User: The target is the bacterial enamine deaminase RidA.

Target sequence: MTQRHTINPDGLFDSLQYGFSQAMMVEGGRRLLLSGQVGVDENEKTVEGGIGAQTVKALDNIDYLLKQAGGDLSHVVMLRIYIAEAARDDQRPITEALRRAFPSNPPPSSWIIVTGLSLPEWLIEIEAEAVLP

Starting binder: VTEEEVIALLREAASFELTDAERKELRSAAEYFESRAEQTKGKPEKRRRAFEIVEEDARALLRSLRRRAAQ

Predicted starting complex, target first:
């Protein structure tokens, strides 16, 4: 019914070392579009620990939201990652979090440096698209 | 680093008494290793780099486990 597979040709750089695929083919399913998630709890309190902790929390928020729709992180087919200028040189924790969250067949992603996010303490925002059966 | 050395690091981490969070982290690292080992067959440069990444992750986990065990 729903079919998905990643595409990682040898003619492009090895993005899997950074925790993302070059493409993902999707056929069928129900599209779920998520608001961008930041590293805050349910009270909008930003987690301590910098961009690494905020990335993990943002991914946990995505997983939580997917679970409300009957899915989980394995259903993510695309990520758009917005990184505040203040953290542009500290991107390794993002790679580590993606490899842990998506150890095989990771979704494609774009990583964009922005001047800032809606609050100055927010270092990362992650916009996800998912496909559910 | 060799495939055998990575396996040894992952096995050492598995020998600790793990929290649920640590068990999930180890499972993810093992899955990444398995996926990359398959994906990099016949591609020695990419294979070496993929195994170095798992080695780094495994050693970081082991350092954390040893610190917790010492407390």
């Amino acid at each position: 019914m729903t079919q998905r597979h990643t595409i990682n040709p040898d003619g492009l750089f090895d993005s899997l070392q950074y925790g993302f695929s070059q493409a993902m083919m999707v056929e069928g399913g129900r599209r779920l579009l998520l608001s961008g998630q930041v590293g805050v709890d349910e009270n909008e309190k930003t987690v301590e620990g910098g961009i690494g902790a905020q990335t993990v929390k943002a991914l946990d928020n995505i997983d939580y939201l997917l679970k409300q729709a009957g899915g989980d992180l394995s259903h993510v087919v695309m990520l758009r990652i917005y990184i505040a200028e203040a953290a542009r040189d500290d991107q390794r924790p993002i790679t580590e979090a993606l490899r842990r969250a998506f150890p095989s067949n990771p979704p494609p992603s774009s990583w964009i440096i922005v001047t800032g996010l809606s609050l100055p303490e927010w270092l990362i925002e992650i916009e996800a698209e998912a496909v559910l059966p | 680093v060799t495939e055998e050395e990575v396996i040894a690091l992952l096995r050492e981490a598995a020998s600790f008494e793990l929290t649920d969070a640590e068990r999930k982290e180890l499972r993810s690292a093992a899955e990444y290793f398995e996926s990359r080992a398959e994906q990099t067959k016949g591609k020695p440069e990419k294979r070496r780099r993929a195994f170095e990444i798992v080695e780094e992750d495994a050693r970081a986990l082991l350092r954390s486990l040893r610190r917790r065990a010492a407390q």

Advisor: All structures and changes in binding described here are predicted, not measured.

User: Would changing the binder's Ile53 to Phe disrupt binding?

Advisor: Yes, predicted binding is severely disrupted. Ile53, in the third helix, rests against the target's Gln17 and Arg99. With Phe, no reliable bound arrangement emerges, perhaps because the rigid ring is too bulky for that space.

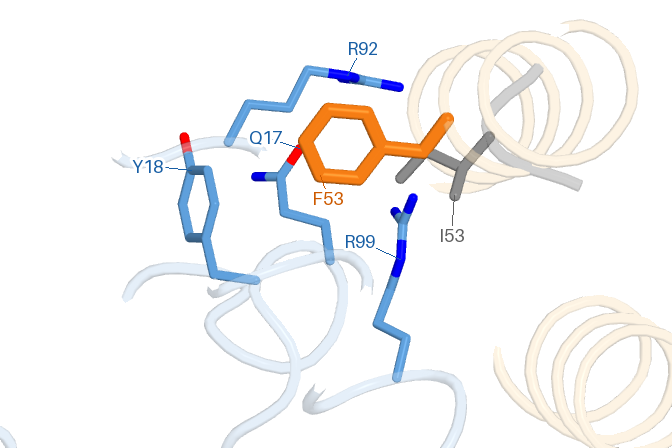
Ile53 to Phe near the target's Gln17 and Arg99, with the old side chain gray, the new one orange and target residues blue. Only one of the repeated predictions is pictured each time, with dashes for its possible hydrogen bonds; some don't hold up in repeat predictions, and the text doesn't count them.

User: Good or bad for binding: Asp57 to Phe?

Advisor: Bad, by prediction. Asp57, one turn further along, forms a salt bridge with the target's Arg99, though it lies near the like-charged Glu96. Phe gives up that bridge and only grazes Arg100. A new bridge from the binder's Glu56 to the target's Arg92 apparently cannot compensate.

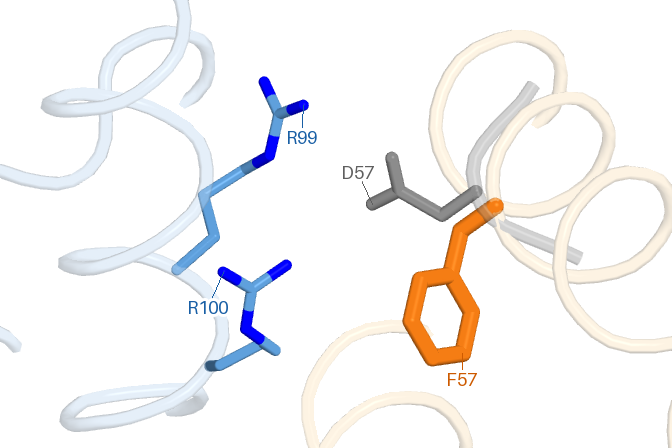
Asp57 to Phe beside the target's Arg99 and Arg100.

User: Is Arg36 to His, with Ile53 to His, likely to strengthen binding?

Advisor: No, it probably weakens it greatly. Arg36, in the second helix, pairs with the target's Asp14 and leans on Leu16. His is shorter and mostly uncharged, and the other edit removes Ile53's aliphatic surface. The mutant's placement is uncertain, and either edit could be responsible.

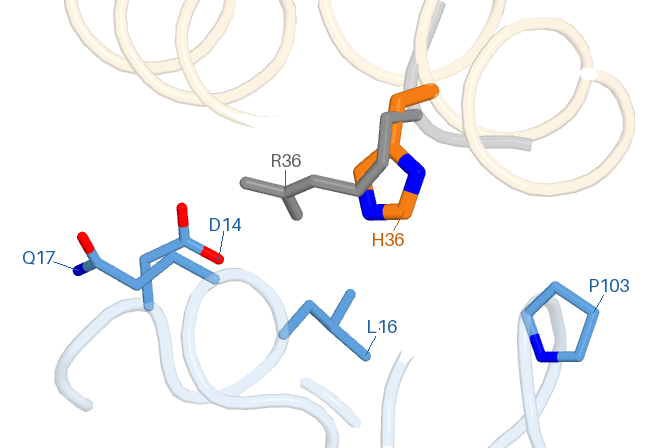
Arg36 to His, overlaid on the earlier design's pose, near the target's Asp14 and Leu16.

User: How does Glu31 to Thr, with Ile53 to Asn, change binding?

Advisor: It erodes predicted binding. Glu31, in the second helix, touches the target's Pro103 and hydrogen-bonds to Ser104, while the shorter Thr reaches only Pro103. Asn53 keeps the target's Arg99 but loses Gln17. Both losses may contribute.

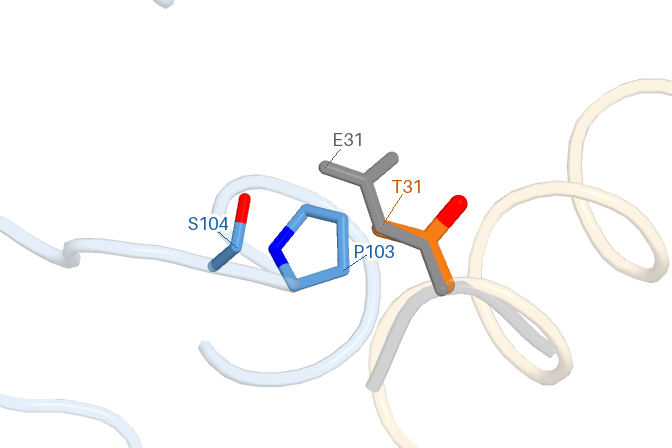
Glu31 to Thr beside the target's Pro103 and Ser104.

User: Would Glu25 to Arg, with Ser28 to Ala, disrupt binding?

Advisor: No, it enhances predicted binding, and this mutant becomes the current lead. In the second helix, Ala28 gives up Ser's hydrogen bond to the backbone of the target's Arg100 but nestles against both Arg100 and Pro103. Arg25 still touches Arg100, with a like charge replacing a salt bridge, and the binder's Asp57 loses its bridge to the target's Arg99. Ala's nonpolar fit may outweigh these costs, but the contacts don't clearly explain the gain.

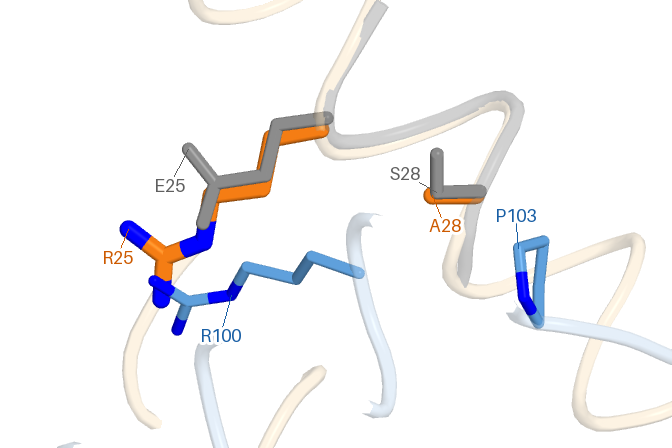
Ser28 to Ala and Glu25 to Arg near the target's Arg100 and Pro103.

User: Good or bad for binding: Glu56 to Asp?

Advisor: Neither, by prediction. In the current lead, Glu56 reaches from the third helix to the target's Arg92. The shorter Asp loses that salt bridge, while the binder's Arg49 gains a hydrogen bond to the target's Gln17. The bridge seems dispensable, or the changes offset each other.

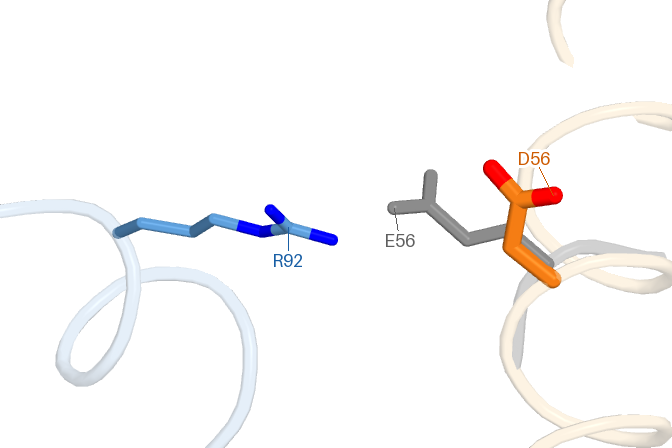
Glu56 to Asp near the target's Arg92.

User: Is combining Arg25 to Gly, Arg36 to Met and Lys46 to Asn likely to strengthen binding?

Advisor: No, it probably weakens it sharply, leaving no dependable model of the complex. The edits remove the charges through which Arg36 pairs with the target's Asp14 and Lys46, in the third helix, with its Asp10. Gly may also loosen the second helix. Their effects cannot be separated.

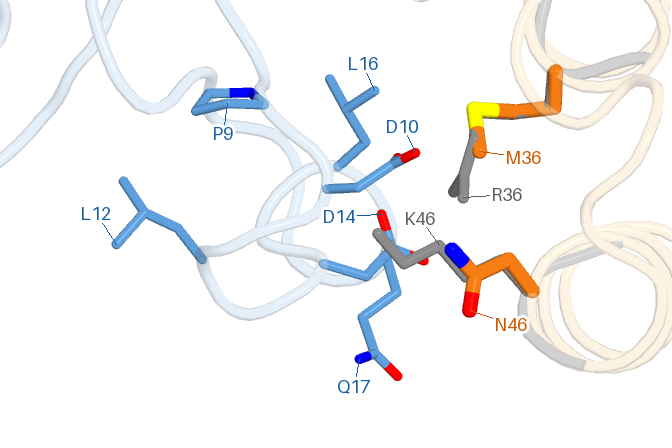
Arg36 to Met and Lys46 to Asn, overlaid on the earlier design's pose, near the target's Asp10, Asp14 and Leu16.

User: What does Arg36 to Lys do to binding?

Advisor: It erodes predicted binding badly, and the binder finds no convincing placement. Lys keeps the charge, so charge alone seems insufficient. Arg's longer reach and flat guanidinium group probably let it engage the target's Asp14 while lying against Leu16.

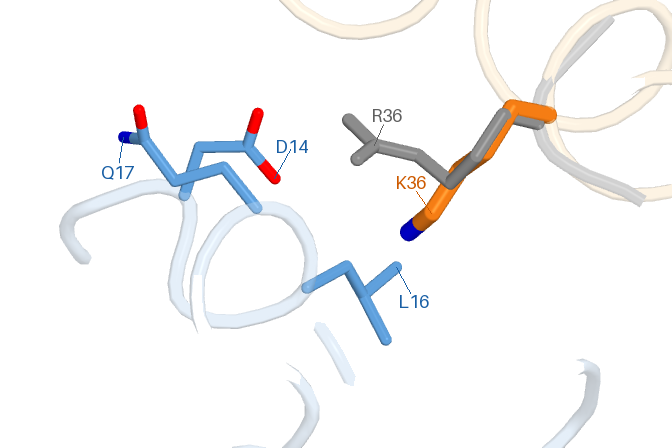
Arg36 to Lys, overlaid on the earlier design's pose, near the target's Asp14, Leu16 and Gln17.

User: Would Lys46 to Arg disrupt binding?

Advisor: No, it enhances predicted binding, giving a new current lead. Lys46 forms a salt bridge with the target's Asp10. Arg instead hydrogen-bonds to the backbone of Asp10 and Leu12, and still touches Asp14. Its several hydrogen-bond donors plausibly suit this loop's carbonyls. The binder's Arg49 also gains a hydrogen bond to the target's Gln17.

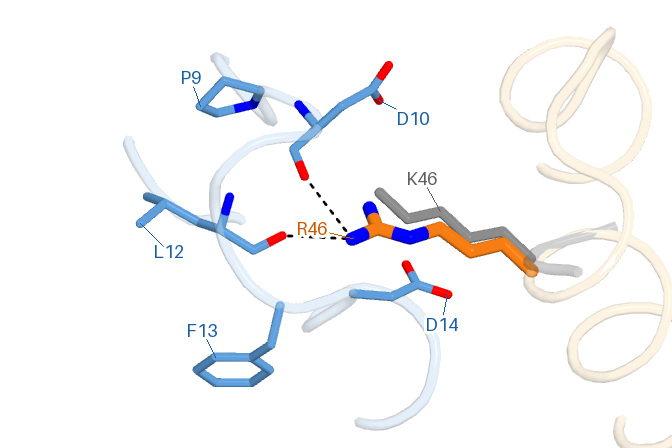
Lys46 to Arg beside the target's Asp10, Leu12 and Asp14.

User: Good or bad for binding: Arg25 to Asp, Ala28 to Ile and Tyr32 to Gln?

Advisor: Very bad, by prediction. Asp25 gains a salt bridge with the target's Arg100, but the larger Ile28 loses Pro103. Tyr32, in the second helix, lies against the target's Arg99 and Pro103 and hydrogen-bonds to Leu16's backbone. Gln keeps Pro103 and bonds to Arg99 but no longer reaches Leu16. The new polar contacts may not make up for the lost fit.

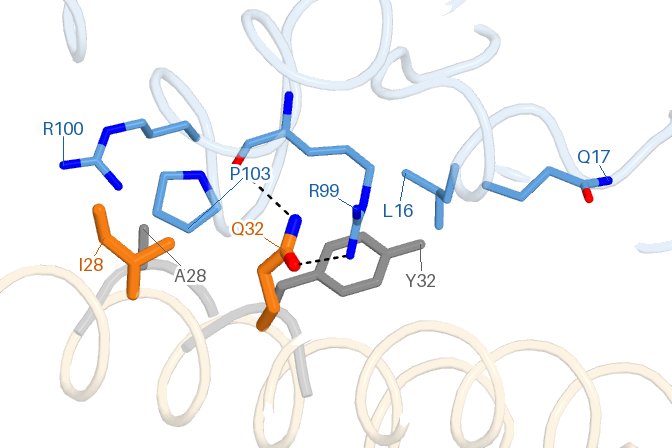
Tyr32 to Gln and Ala28 to Ile near the target's Leu16, Arg99, Arg100 and Pro103.

User: Is Glu34 to Ala, with Arg48 to Lys, likely to strengthen binding?

Advisor: No, it is probably neutral. These positions, in the second and third helices, make no lasting contact with the target before or after.

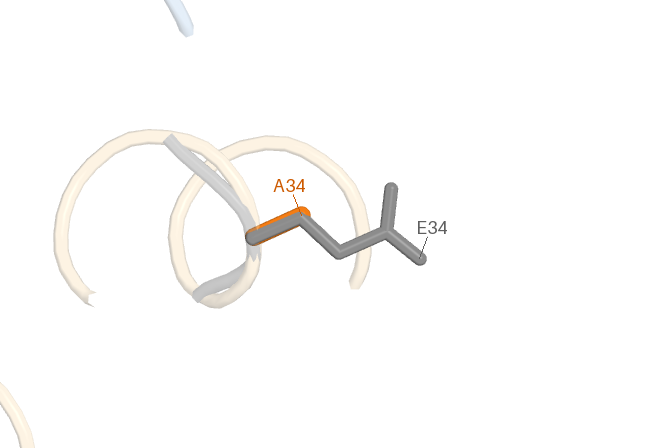
Glu34 to Ala, with no target residue close enough to draw.

User: Briefly, how does Ser64 to Arg change binding?

Advisor: It leaves predicted binding about as is. Position 64 lies late in the third helix, where even the long Arg finds no steady partner on the target.

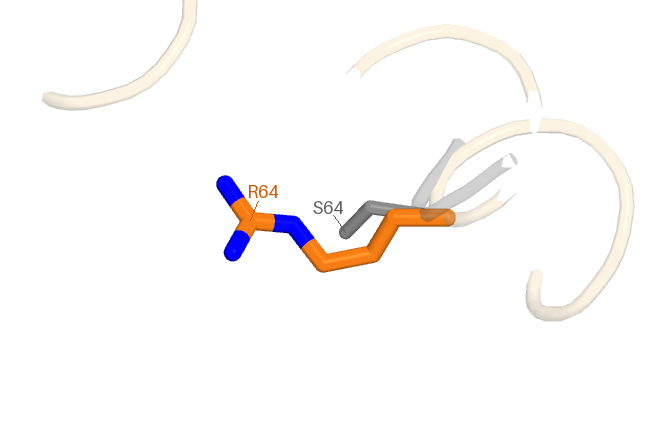
Ser64 to Arg, with no target residue within drawing range.

User: Would Arg25 to Glu, Arg27 to Glu and Ala29 to Ile together disrupt binding?

Advisor: No, they enhance predicted binding, and this becomes the current lead. Glu25 restores the original salt bridge to the target's Arg100, despite sitting near Glu96, and Ile29 adds a nonpolar contact with Arg100. Position 27 stays off the interface. The binder's Asp57, also near the target's Glu96, now bridges both Arg99 and Arg100. Surrounding Arg100 with acidic and nonpolar groups plausibly helps, though no single edit can take the credit.

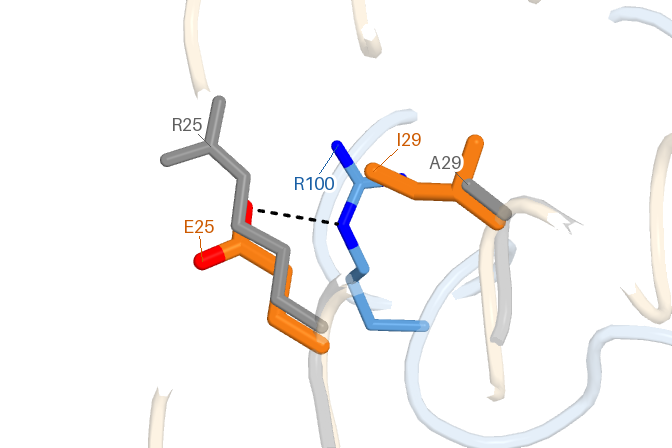
Arg25 to Glu and Ala29 to Ile around the target's Arg100.

User: Good or bad for binding: Glu25 to Asp, Ser35 to Gln and Arg46 to Lys?

Advisor: Very bad, by prediction. Asp25 still pairs with the target's Arg100, and Gln35, in the second helix, touches Ser104 as Ser did. Lys46 trades Arg's backbone hydrogen bonds for a bridge to the target's Asp10. The binder's Gln39 also slips off the target's Leu16, and its Lys43 sits less closely against Asp10. Undoing the earlier gain at 46 probably explains part of the drop.

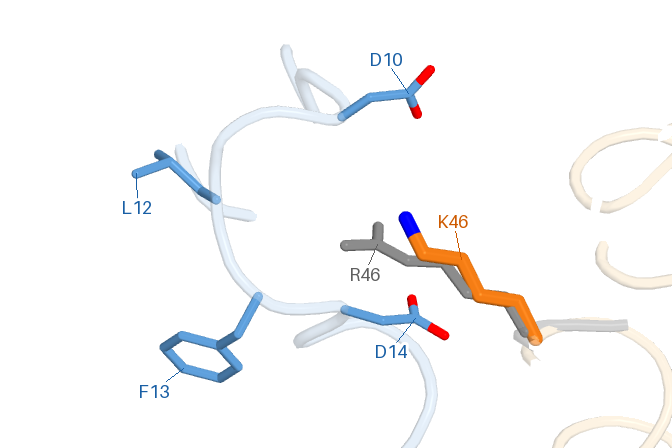
Arg46 to Lys near the target's Asp10, Leu12 and Asp14.

User: Is Ser35 to Pro, with Lys43 to Val, likely to strengthen binding?

Advisor: No, it probably weakens it drastically, with no trustworthy bound structure. Pro could distort the second helix where Ser35 meets the target's Ser104. Val, in the following loop, cannot replace Lys43's salt bridge to the target's Asp10.

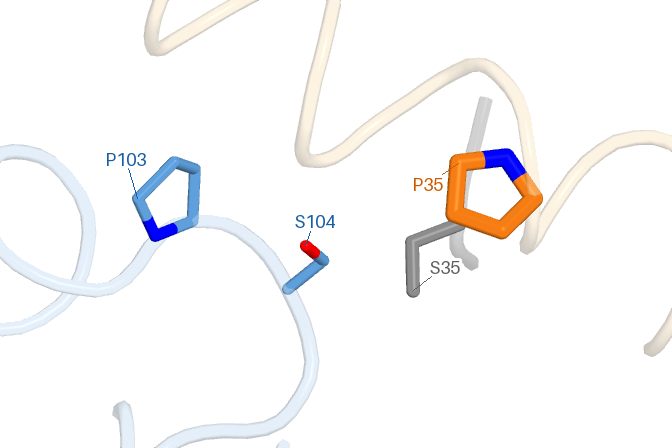
Ser35 to Pro, overlaid on the earlier design's pose, near the target's Pro103 and Ser104.

User: How do Ala28 to Gly, Arg49 to Tyr and Asp57 to Lys change binding?

Advisor: They erode predicted binding severely, and the binder's position becomes uncertain. Gly removes the methyl group facing the target's Arg100 and Pro103. Tyr replaces the third-helix Arg that hydrogen-bonds to the target's Gln17, and Lys brings positive charge toward Arg99 and Arg100. Any of these could hurt.

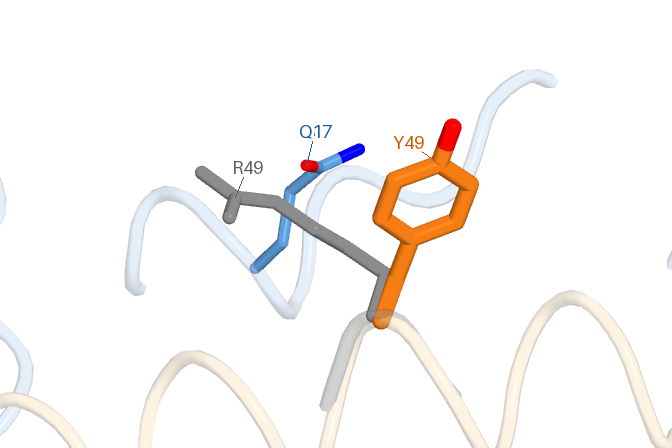
Arg49 to Tyr, overlaid on the earlier design's pose, near the target's Gln17.

User: Would Arg36 to Ala disrupt binding?

Advisor: Yes, predicted binding is heavily disrupted. Ala reaches neither Asp14 nor Leu16 on the target, and the binder's Gln39 loses Leu16 too. Together with the Lys mutant, this points to Arg36 as an anchor.

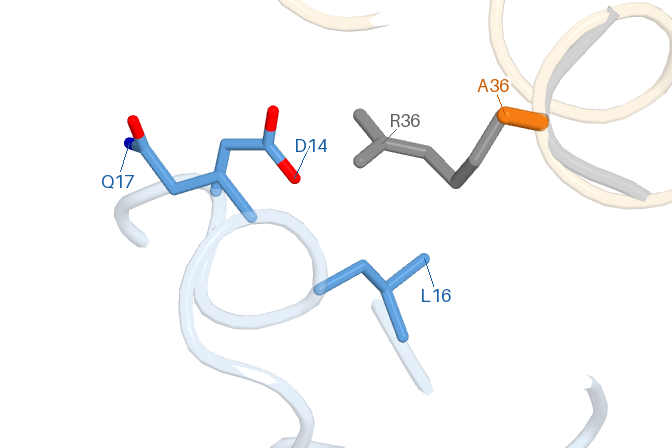
Arg36 to Ala near the target's Asp14, Leu16 and Gln17.

User: Good or bad for binding: Glu25 to Leu, Arg46 to Lys and Asp57 to Pro?

Advisor: Very bad, by prediction. Leu25 touches the target's Arg100 without a salt bridge, and Lys46 keeps only a bridge to Asp10. Pro57 loses both target arginines and may kink the third helix. The binder's Ala28, Ile29 and Lys43 also shed contacts, suggesting a widespread loosening.

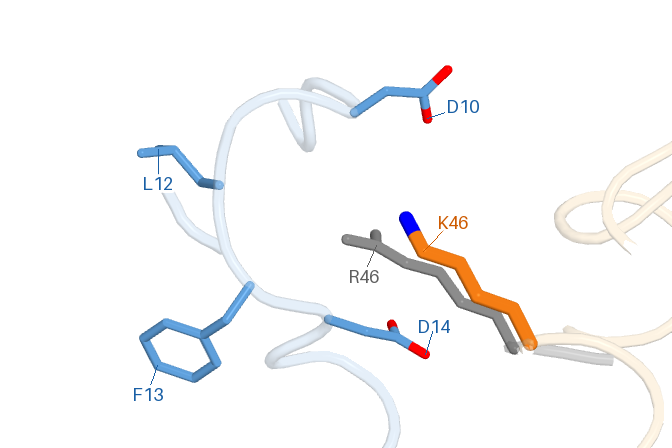
Arg46 to Lys beside the target's Asp10, Leu12 and Asp14.

User: Is combining Glu27 to Arg, Tyr32 to Trp and Gln39 to Glu likely to strengthen binding?

Advisor: No, it probably weakens it. Trp32 still lies against the target's Arg99 and Pro103 but lacks Tyr's hydrogen bond to Leu16's backbone. Glu39 keeps touching Leu16, and position 27 still contacts nothing on the target. The missing hydrogen bond is a plausible cause, though the charge changes may matter too.

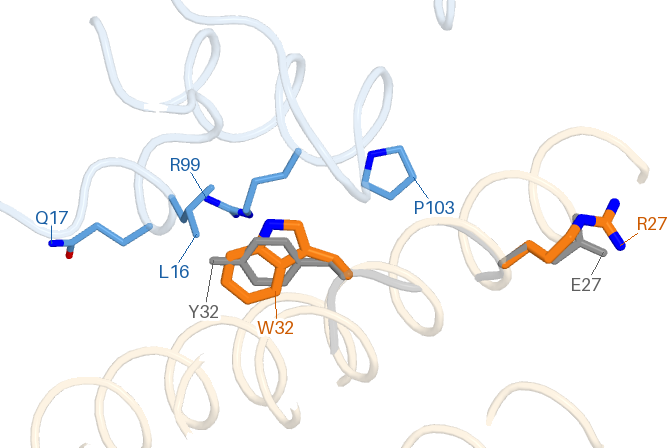
Tyr32 to Trp and Glu27 to Arg, with the target's Leu16, Arg99 and Pro103.

User: Which design is best overall?

Advisor: The current lead, whose predicted binding is far better than the start's, with a confidently modelled interface. It carries Arg27 to Glu, Ser28 to Ala, Ala29 to Ile and Lys46 to Arg, with position 25 back at its original Glu.

Final binder: VTEEEVIALLREAASFELTDAERKELEAIAEYFESRAEQTKGKPERRRRAFEIVEEDARALLRSLRRRAAQ

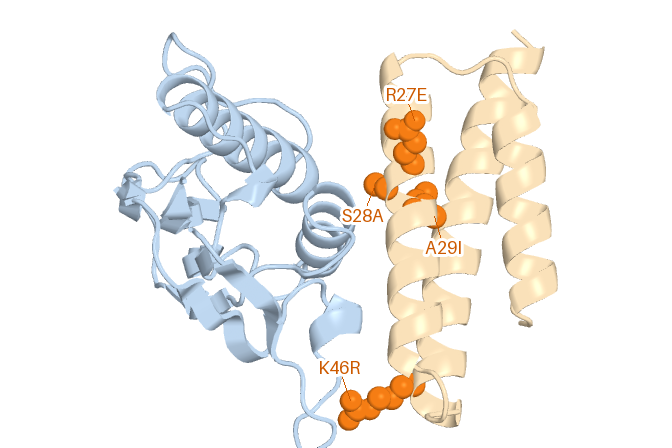
The final complex, with the target pale blue, the binder pale orange and side chains that differ from the start as orange spheres.

User: What does this target want from a binder?

Advisor: The predictions favor positive side chains facing the target's loop from Asp10 to Asp14, specifically Arg at binder positions 36 and 46, where Lys falls short. Facing the target's Arg99 and Arg100, they favor an acidic Asp57 and a compact, aliphatic Ile53.

Evidence from combined edits is less direct. It favors Glu25 and Ile29 around the target's Arg100, a small Ala28 by Pro103, Glu31 reaching Ser104 and Lys43 pairing with Asp10. Tyr32 offers both a ring for the target's Arg99 and Pro103 and a hydrogen bond to Leu16's backbone.

Binder positions 34, 48, 56 and 64 tolerate the edits tried. The predictions argue against replacing Arg36, putting Phe at 53 or 57 and, more tentatively, placing Pro or Gly in the contacting helices.